# Shaping a minibinder for a ChrR-like cupin

The target is a ChrR-like cupin domain-containing protein from an unclassified Paraburkholderia.

Target sequence: MLIKRQTETEWIEAGVPGVQNAILWGTKQGDGGHLTRFEANARAPRHSHVGAWEQIYVVQGHLKLGGIDIRTGDTVYSQGDDEHDAVAIEETIVLVTHHGGTQPGE

Starting binder: SLKEKAKELAKELKKLAKRIKKEYNLKSAAANATFLENTGYFAISLYLQSAKTGRGKWRFLYVDPEKLDKKKIIRIVRREFKKMQ

The predicted pose of the binder on its target:
């Protein structure tokens, strides 16, 4: 059992303006979990995530994901080949878990 | 400390991302690293955005710094960027 305390949250830039990640856990198999914070009106371009599938849970806020409104408490399941853009209607925090990825050898 | 080593790694990965952006003629490229105290791993986030299509890709890697030194980690990340383009 591994614990990540809220007080240990460290936000790092995700590579898109107005978007940060706080990485919570990860495994040698390439599974992991992170928070993503979108500033209001931040947008991630149409993108995919390397991995087999992911779950997105809206901790708080309002995100348009592929044009679909996703709000506090909503959950999204996405397979690794799915592509979508993301637009934050307001400041939004989501919990993202990704699964079935491969880790590099060595 | 491993926390400081992760900060040093992040600096080097950001430099690599700038070189990768130019080498692959990308619209955007980014990399970051942090130390996960709960596992003892470095977590690495990678991002590319194609200049041709505007599409992005994110990749997360988790590496054991007791088994992989900085030089090898950077080599792995360069290979991962190549796969992502």
């Amino acid at each position: 059992m591994l614990i990540k305390r809220q007080t240990e949250t460290e936000w790092i830039e995700a590579g898109v303006p107005g978007v940060q990640n706080a990485i919570l856990w990860g495994t040698k198999q390439g599974d992991g979990g992170h928070l993503t914070r979108f500033e209001a009106n931040a947008r991630a371009p149409r993108h995919s995530h390397v991995g087999a599938w992911e779950q997105i849970y809206v901790v708080q806020g309002h995100l348009k994901l592929g044009g679909i409104d996703i709000r506090t408490g909503d959950t999204v399941y996405s397979q690794g080949d799915d592509e979508h853009d993301a637009v934050a209607i307001e400041e939004t925090i989501v919990l993202v878990t990704h699964h079935g990825g491969t880790q590099p050898g060595e | 400390s491993l926390k400081e080593k992760a900060k040093e790694l992040a600096k080097e990965l950001k430099k690599l991302a700038k070189r990768i952006k130019k080498e692959y003629n990308l619209k955007s490229a980014a990399a970051n690293a942090t130390f996960l105290e709960n596992t003892g791993y470095f977590a690495i986030s990678l991002y590319l955005q194609s200049a041709k299509t505007g599409r992005g890709k994110w990749r997360f890697l988790y590496v054991d710094p007791e088994k992989l030194d900085k030089k090898k980690i950077i080599r792995i990340v360069r290979r991962e960027f190549k796969k992502m383009q």

Every structure and binding outcome here is predicted by computation, and none is measured.

## The central strands and their edges

The first variant puts L36Y, A43R, Q49Y and E80I into the starting binder. Leu36 rests on target Ile23 and Trp25, and Ala43 on Ile23, while binder Gln49 and Glu80 make only glancing contact. As long as this set is included, the binder is predicted to fall far short of the start. No reliable pose emerges; crowding around target Ile23 is one possible cause.

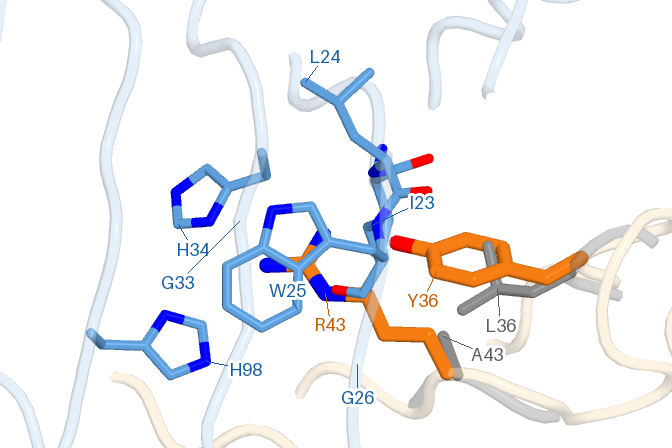
L36Y and A43R laid onto the starting pose near target Ile23 and Trp25, with old side chains gray, new ones orange and target residues blue. Here and below, any dashes link polar atoms that lie close in one sampled model; the text goes by what most predictions agree on, which may be fewer bonds.

Next come Y41Q, A43V, F60Q and Y62S. Binder Tyr41 lies on target Thr27 and Lys28, Ala43 on Ile23, and Phe60 on Ile23, His34 and His98. Binder Tyr62 covers target Gly26, Thr27, Gly30 and Gly32 and hydrogen-bonds to His98. The set is worth a look, because it sharply impairs predicted binding. Val43 keeps its contact, but the polar replacements cover much less of the target, suggesting that the lost rings matter.

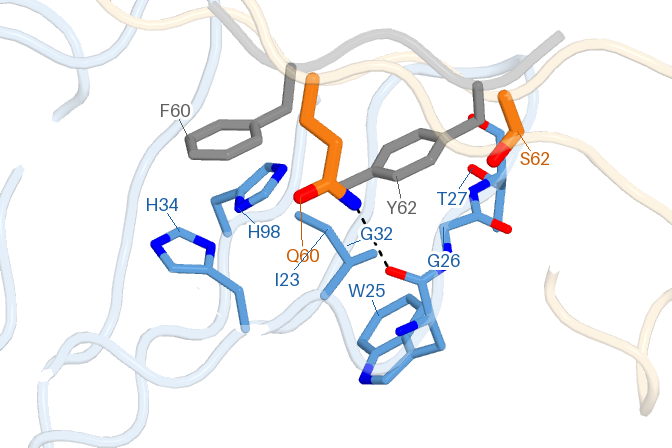
Y62S and F60Q near target Ile23, Thr27 and His98.

R55M and I76V change binder Arg55, salt-bridged to target Glu83 but close to Arg46, and binder Ile76, which touches target Pro104. For this variant, predicted binding strength persists, and the start remains the running best. Met55 lies along target Arg46, His47, Ser48 and Glu83, while Val76 loses contact. New packing and less repulsion may offset the losses.

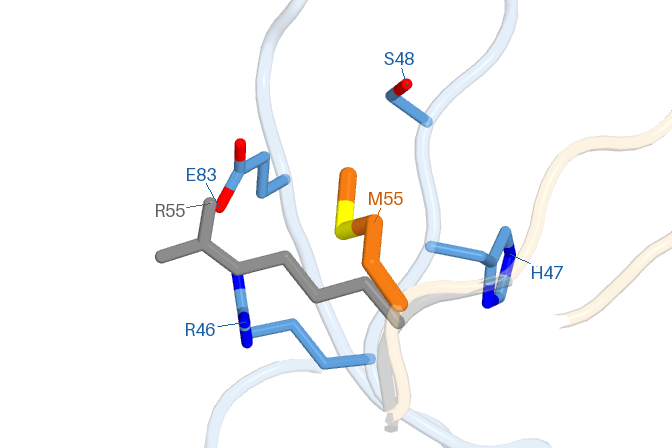
R55M beside target Arg46, His47, Ser48 and Glu83.

## Around target Lys28

T34V, Y41L, K67E and L68Y arrive together. Binder Thr34 hydrogen-bonds to target Glu10 and touches Ile23; binder Tyr41 and Lys67 sit by target Lys28, and binder Leu68 has no steady partner. With these mutations, the modelled hold tightens, and all four carry forward in the running best. Val34 meets target Ile12 and Ile23, Leu41 preserves the old contacts, Tyr68 grazes target Pro104, and Glu67 forms a salt bridge with target Lys28. Turning repulsion into attraction plausibly helps, as may the nonpolar packing, though neither is isolated.

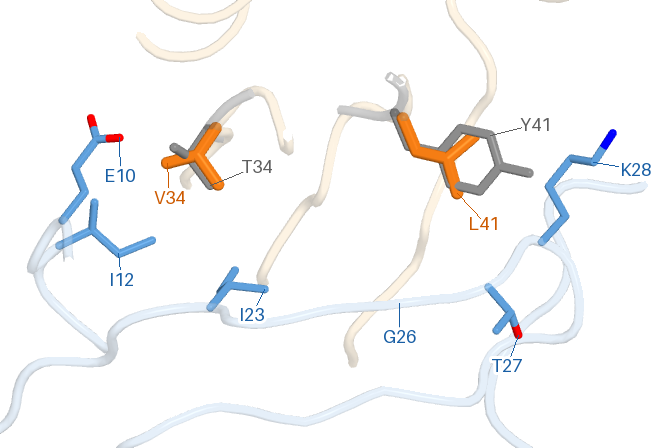
Y41L and T34V with target Ile12, Ile23, Thr27 and Lys28.

L41R, Y47F, Y62S and Y68F alter binder Leu41 and Tyr62, both on target Thr27, along with Tyr47 on target Gly15 and Val16, and Tyr68 near target Pro104. As long as they are included, the binder is expected to badly underperform the running best. Phe47 keeps its contacts, but Ser62 loses the bond to target His98. Arg41 brings positive charge against target Lys28, which may explain why binder Glu67 loses its salt bridge.

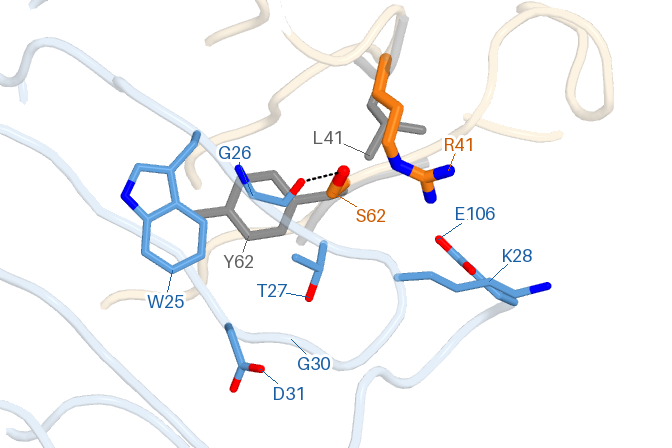
Y62S and L41R near target Gly26, Thr27 and Lys28.

A30V, L41E, E67D and R79I change binder Ala30 near target Gly15, both partners of target Lys28, and binder Arg79 on target Gly105 and Glu106. The combination merits a look, because it greatly impairs computed binding. Val30 gains packing, but the other three lose most or all contact. Binder Asp64 takes over the salt bridge, apparently without making up the difference.

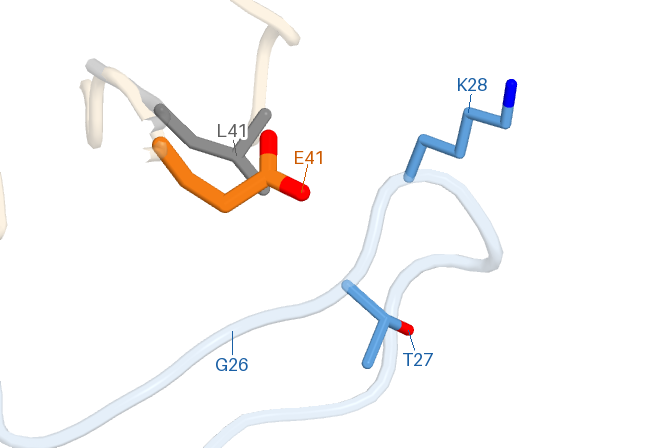
L41E beside target Gly26, Thr27 and Lys28.

## The binder's third strand and its surroundings

The next variant carries L36F, S45V, W58Y and R59A. Binder Leu36 touches target Ile23, Ser45 grazes target Ile12, Trp58 nestles among target Val16, Ala44, His47 and His49, and Arg59 bonds to target Thr102. For this variant, predicted binding strength shrinks greatly. Tyr58 keeps the backbone bonds to target Ser48 and Val50 but leaves Val16 and Ala44. Ala59 loses its bond, and Phe36 leaves target Ile23. Strand pairing alone seems insufficient.

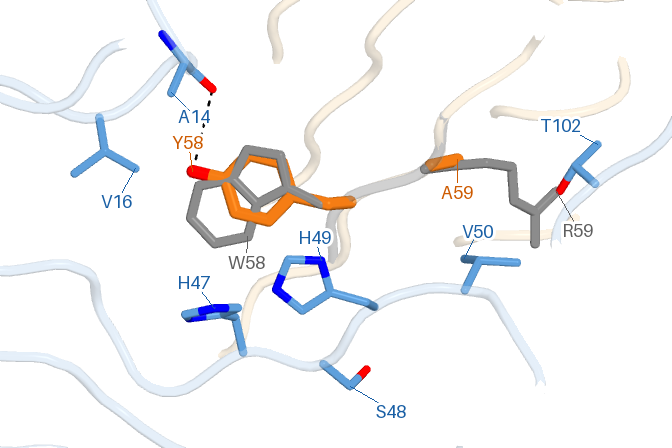
W58Y and R59A with target Val16, His47, His49 and Thr102.

N38E, A43V, R59F and Y68W replace binder Asn38 near the target's N-terminus, Ala43 on target Ile23, Arg59 on target Val50 and Thr102, and Tyr68 near target Pro104. With them, the modelled hold loosens markedly. Glu38 pairs with target Lys4 but also approaches Glu8, and Phe59 cannot bond to target Thr102. Repulsion and the missing bond may outweigh the new salt bridge.

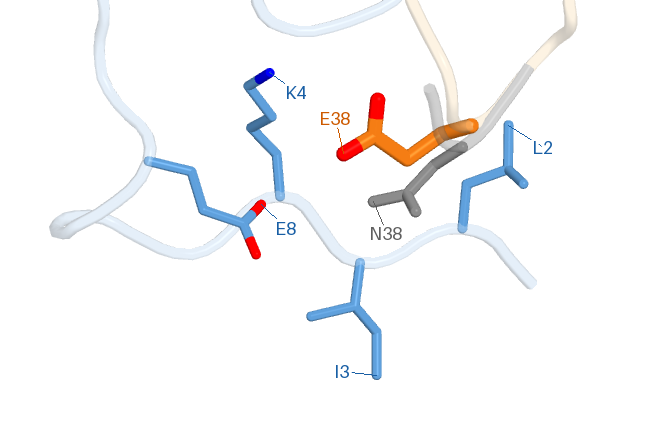
N38E among target Leu2, Ile3, Lys4 and Glu8.

S28E, S45T, F60E and E67Y change two lightly engaged binder serines, Phe60 on target Ile23, His34 and His98, and the salt bridge partner of target Lys28. As long as these are present, the binder is predicted to trail the running best by far. The salt bridge disappears, and Glu60 loses target Ile23 and His34. A carboxylate probably suits this partly nonpolar site poorly.

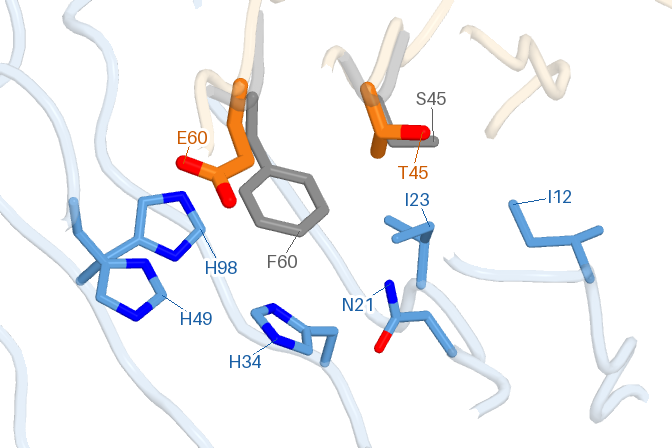
F60E and S45T near target Ile12, Ile23, His34 and His98.

T39I and V63D alter binder Thr39 on target Leu2 and binder Val63 on target Pro104. The pair deserves a look, because it impairs predicted binding. Ile39 adds target Trp25, but Asp63 finds no steady partner. Trading nonpolar contact with proline for a charge may be the cost.

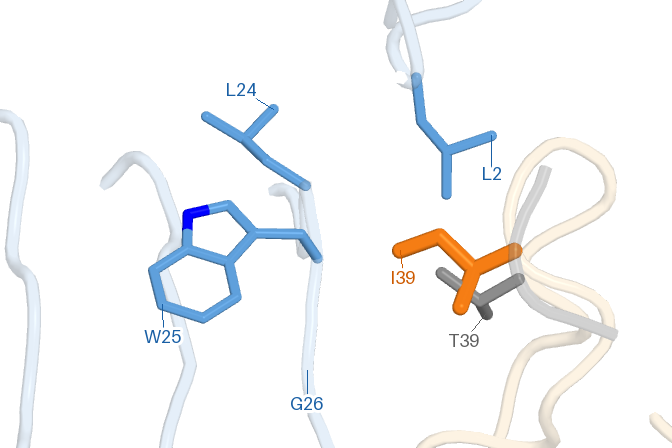
T39I near target Leu2 and Trp25.

T39N and F60W revisit binder Thr39 on target Leu2 and the ring against target Ile23, His34 and His98. For this variant, computed binding strength holds about level, so the running best stays. Asn39 bonds to the backbone of target Gly26, and Trp60 keeps the old partners and adds target Asn21. Backbone pairing with target Ser48 is lost, perhaps cancelling the gains.

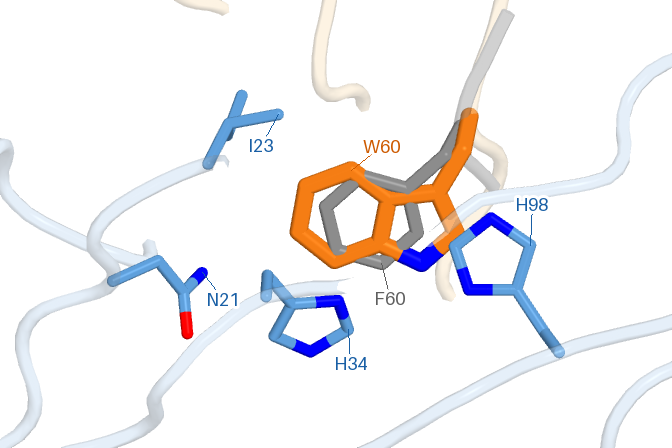
F60W with target Asn21, Ile23, His34 and His98.

## The target surface from Ile23 to Gly32

L41F and Y62Q replace binder Leu41, on target Thr27 and Lys28, and binder Tyr62, spanning the nearby glycines and target His98. With both, the predicted hold loosens greatly. Phe41 only brushes target Lys28, and Gln62 keeps just target Gly26 and Thr27. The binder's first strand also sheds contacts, suggesting a wider shift in fit.

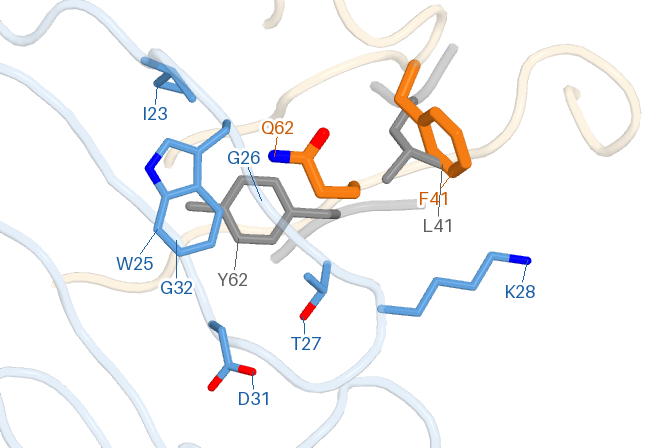
Y62Q and L41F near target Gly26, Thr27 and Lys28.

F60Y, Y62R, R79E and E80K change both binder rings at target His98, Arg79 on target Glu106, and the binder's unengaged Glu80. As long as they are included, the binder is expected to lag far behind the running best. Tyr60 loses target Ile23, Arg62 loses target His98, and Glu79 disengages, possibly repelled by target Glu106. A new bond from Lys80 to the target backbone seems too little compensation.

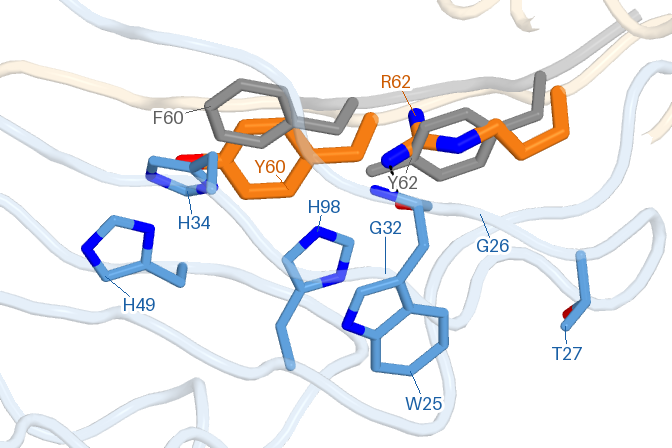
Y62R and F60Y with target Trp25, Thr27, His34 and His98.

N32Y and L36D alter binder Asn32 on target Ile12 and binder Leu36 on target Ile23 and Trp25. They are worth noting, because they weaken modelled binding. Tyr32 moves to target Glu13, and Asp36 pairs with target Lys4. That salt bridge may be worth less than the hydrophobic packing it replaces.

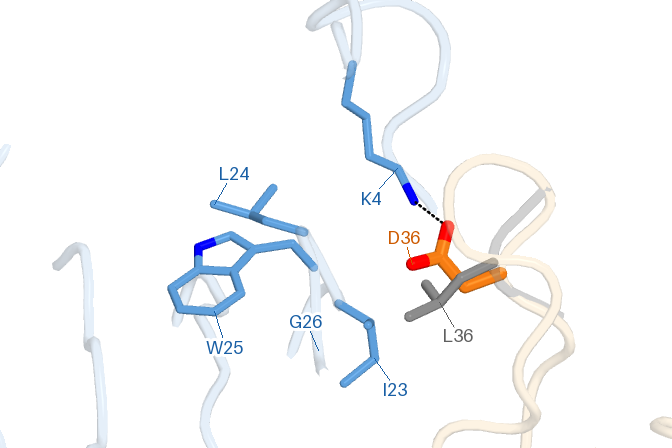
L36D near target Lys4, Ile23 and Trp25.

Y47Q, F60M, Y62W and R79E replace binder Tyr47 on target Gly15 and Val16, both rings at target His98, and Arg79 on target Glu106. For this variant, predicted binding strength drops steeply. Gln47 shifts to target Ala14, Met60 keeps only target Ile23, and Glu79 loses contact. Trp62 spreads along the target from Ile23 to Lys28 but gives up His98, so its bulk may displace the original fit.

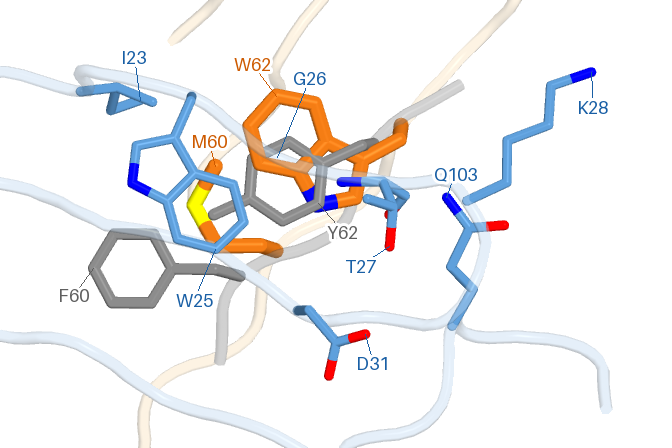
Y62W and F60M near target Ile23, Trp25, Thr27 and Lys28.

## The target's histidines and C-terminal tail

S45M, Q49Y, F60T and I76Q change binder Ser45 near target Ile12, Gln49 on target Pro45, Phe60 on target Ile23 and the histidines, and Ile76 on target Pro104. With these, the computed hold loosens sharply. Tyr49 keeps its partner, while Thr60 and Gln76 only skim the target. Met45 reaches target Asn21, Ile23 and His34 but apparently cannot stand in for the missing ring.

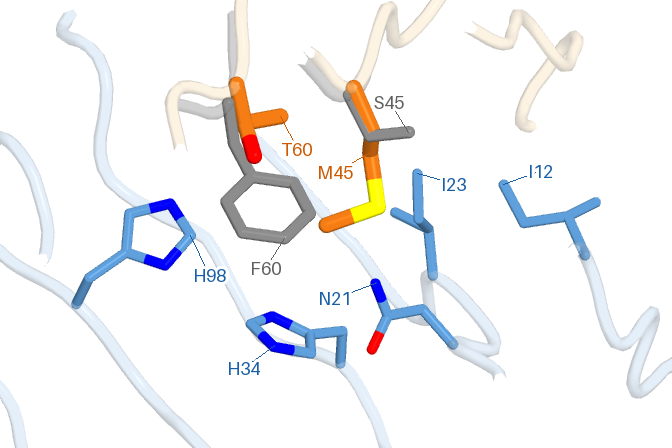
F60T and S45M with target Asn21, Ile23, His34 and His98.

S28A and R59N replace binder Ser28, which grazes target Gly15, and binder Arg59, which touches target Val50 and bonds to Thr102. As long as this pair is included, the binder is predicted to outbind the running best, and both are kept. Ala28 has no steady contact, and Asn59 retains both partners. Binder Phe60 gains target Asn21, and binder Leu61 gains target Thr102. The shorter asparagine may let the strand settle, but the contacts do not clearly explain the gain.

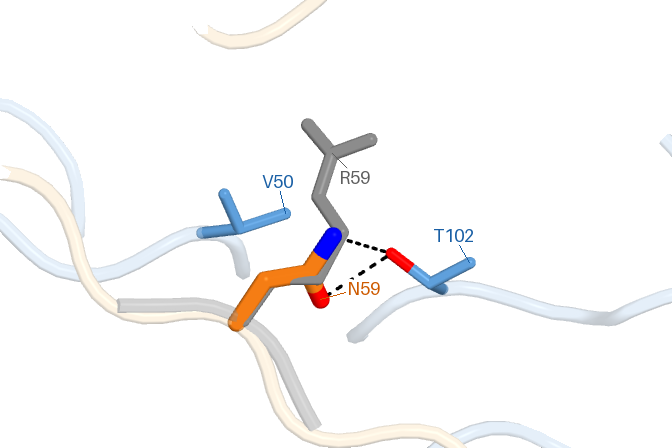
R59N beside target Val50 and Thr102.

## The whole interface

The overall best design carries S28A, T34V, Y41L, R59N, K67E and L68Y. It has a confidently modelled interface and is predicted to bind far better than the start.

Final binder: SLKEKAKELAKELKKLAKRIKKEYNLKAAAANAVFLENTGLFAISLYLQSAKTGRGKWNFLYVDPEEYDKKKIIRIVRREFKKMQ

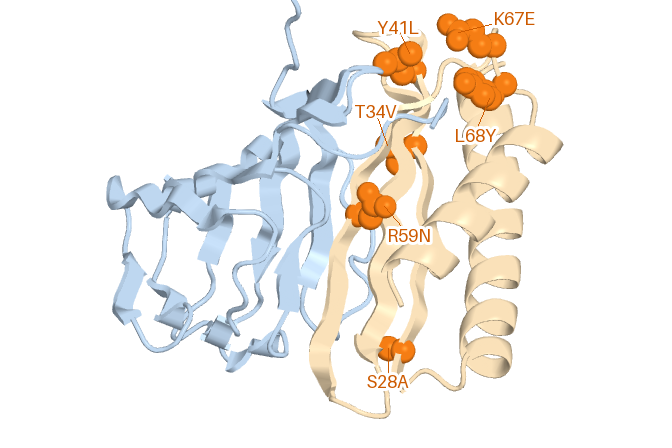
The final complex, with the target pale blue, the binder pale orange and side chains that differ from the start as orange spheres.

The predictions favor a binder whose third strand pairs with the target backbone from Arg46 to Val50 and presents three aromatic side chains. Trp58 lies against target Val16, His47 and His49, Phe60 against target Ile23, His34 and His98, and Tyr62 over target Gly26 and Thr27 with a hydrogen bond to His98. Tryptophan also appears tolerated at binder position 60.

Around this core, they favor compact nonpolar side chains at binder positions 34, 36 and 43 for target Ile23, and at 63 for target Pro104. Binder Leu41 and Glu67 suit target Lys28, and a small hydrogen-bonding residue at 59 suits target Thr102. Because the mutations come in groups, these preferences are inferences. The predictions weigh against replacing binder Trp58 or Tyr62, putting small or polar residues at 60, and adding charge at 36, 41, 43 or 63.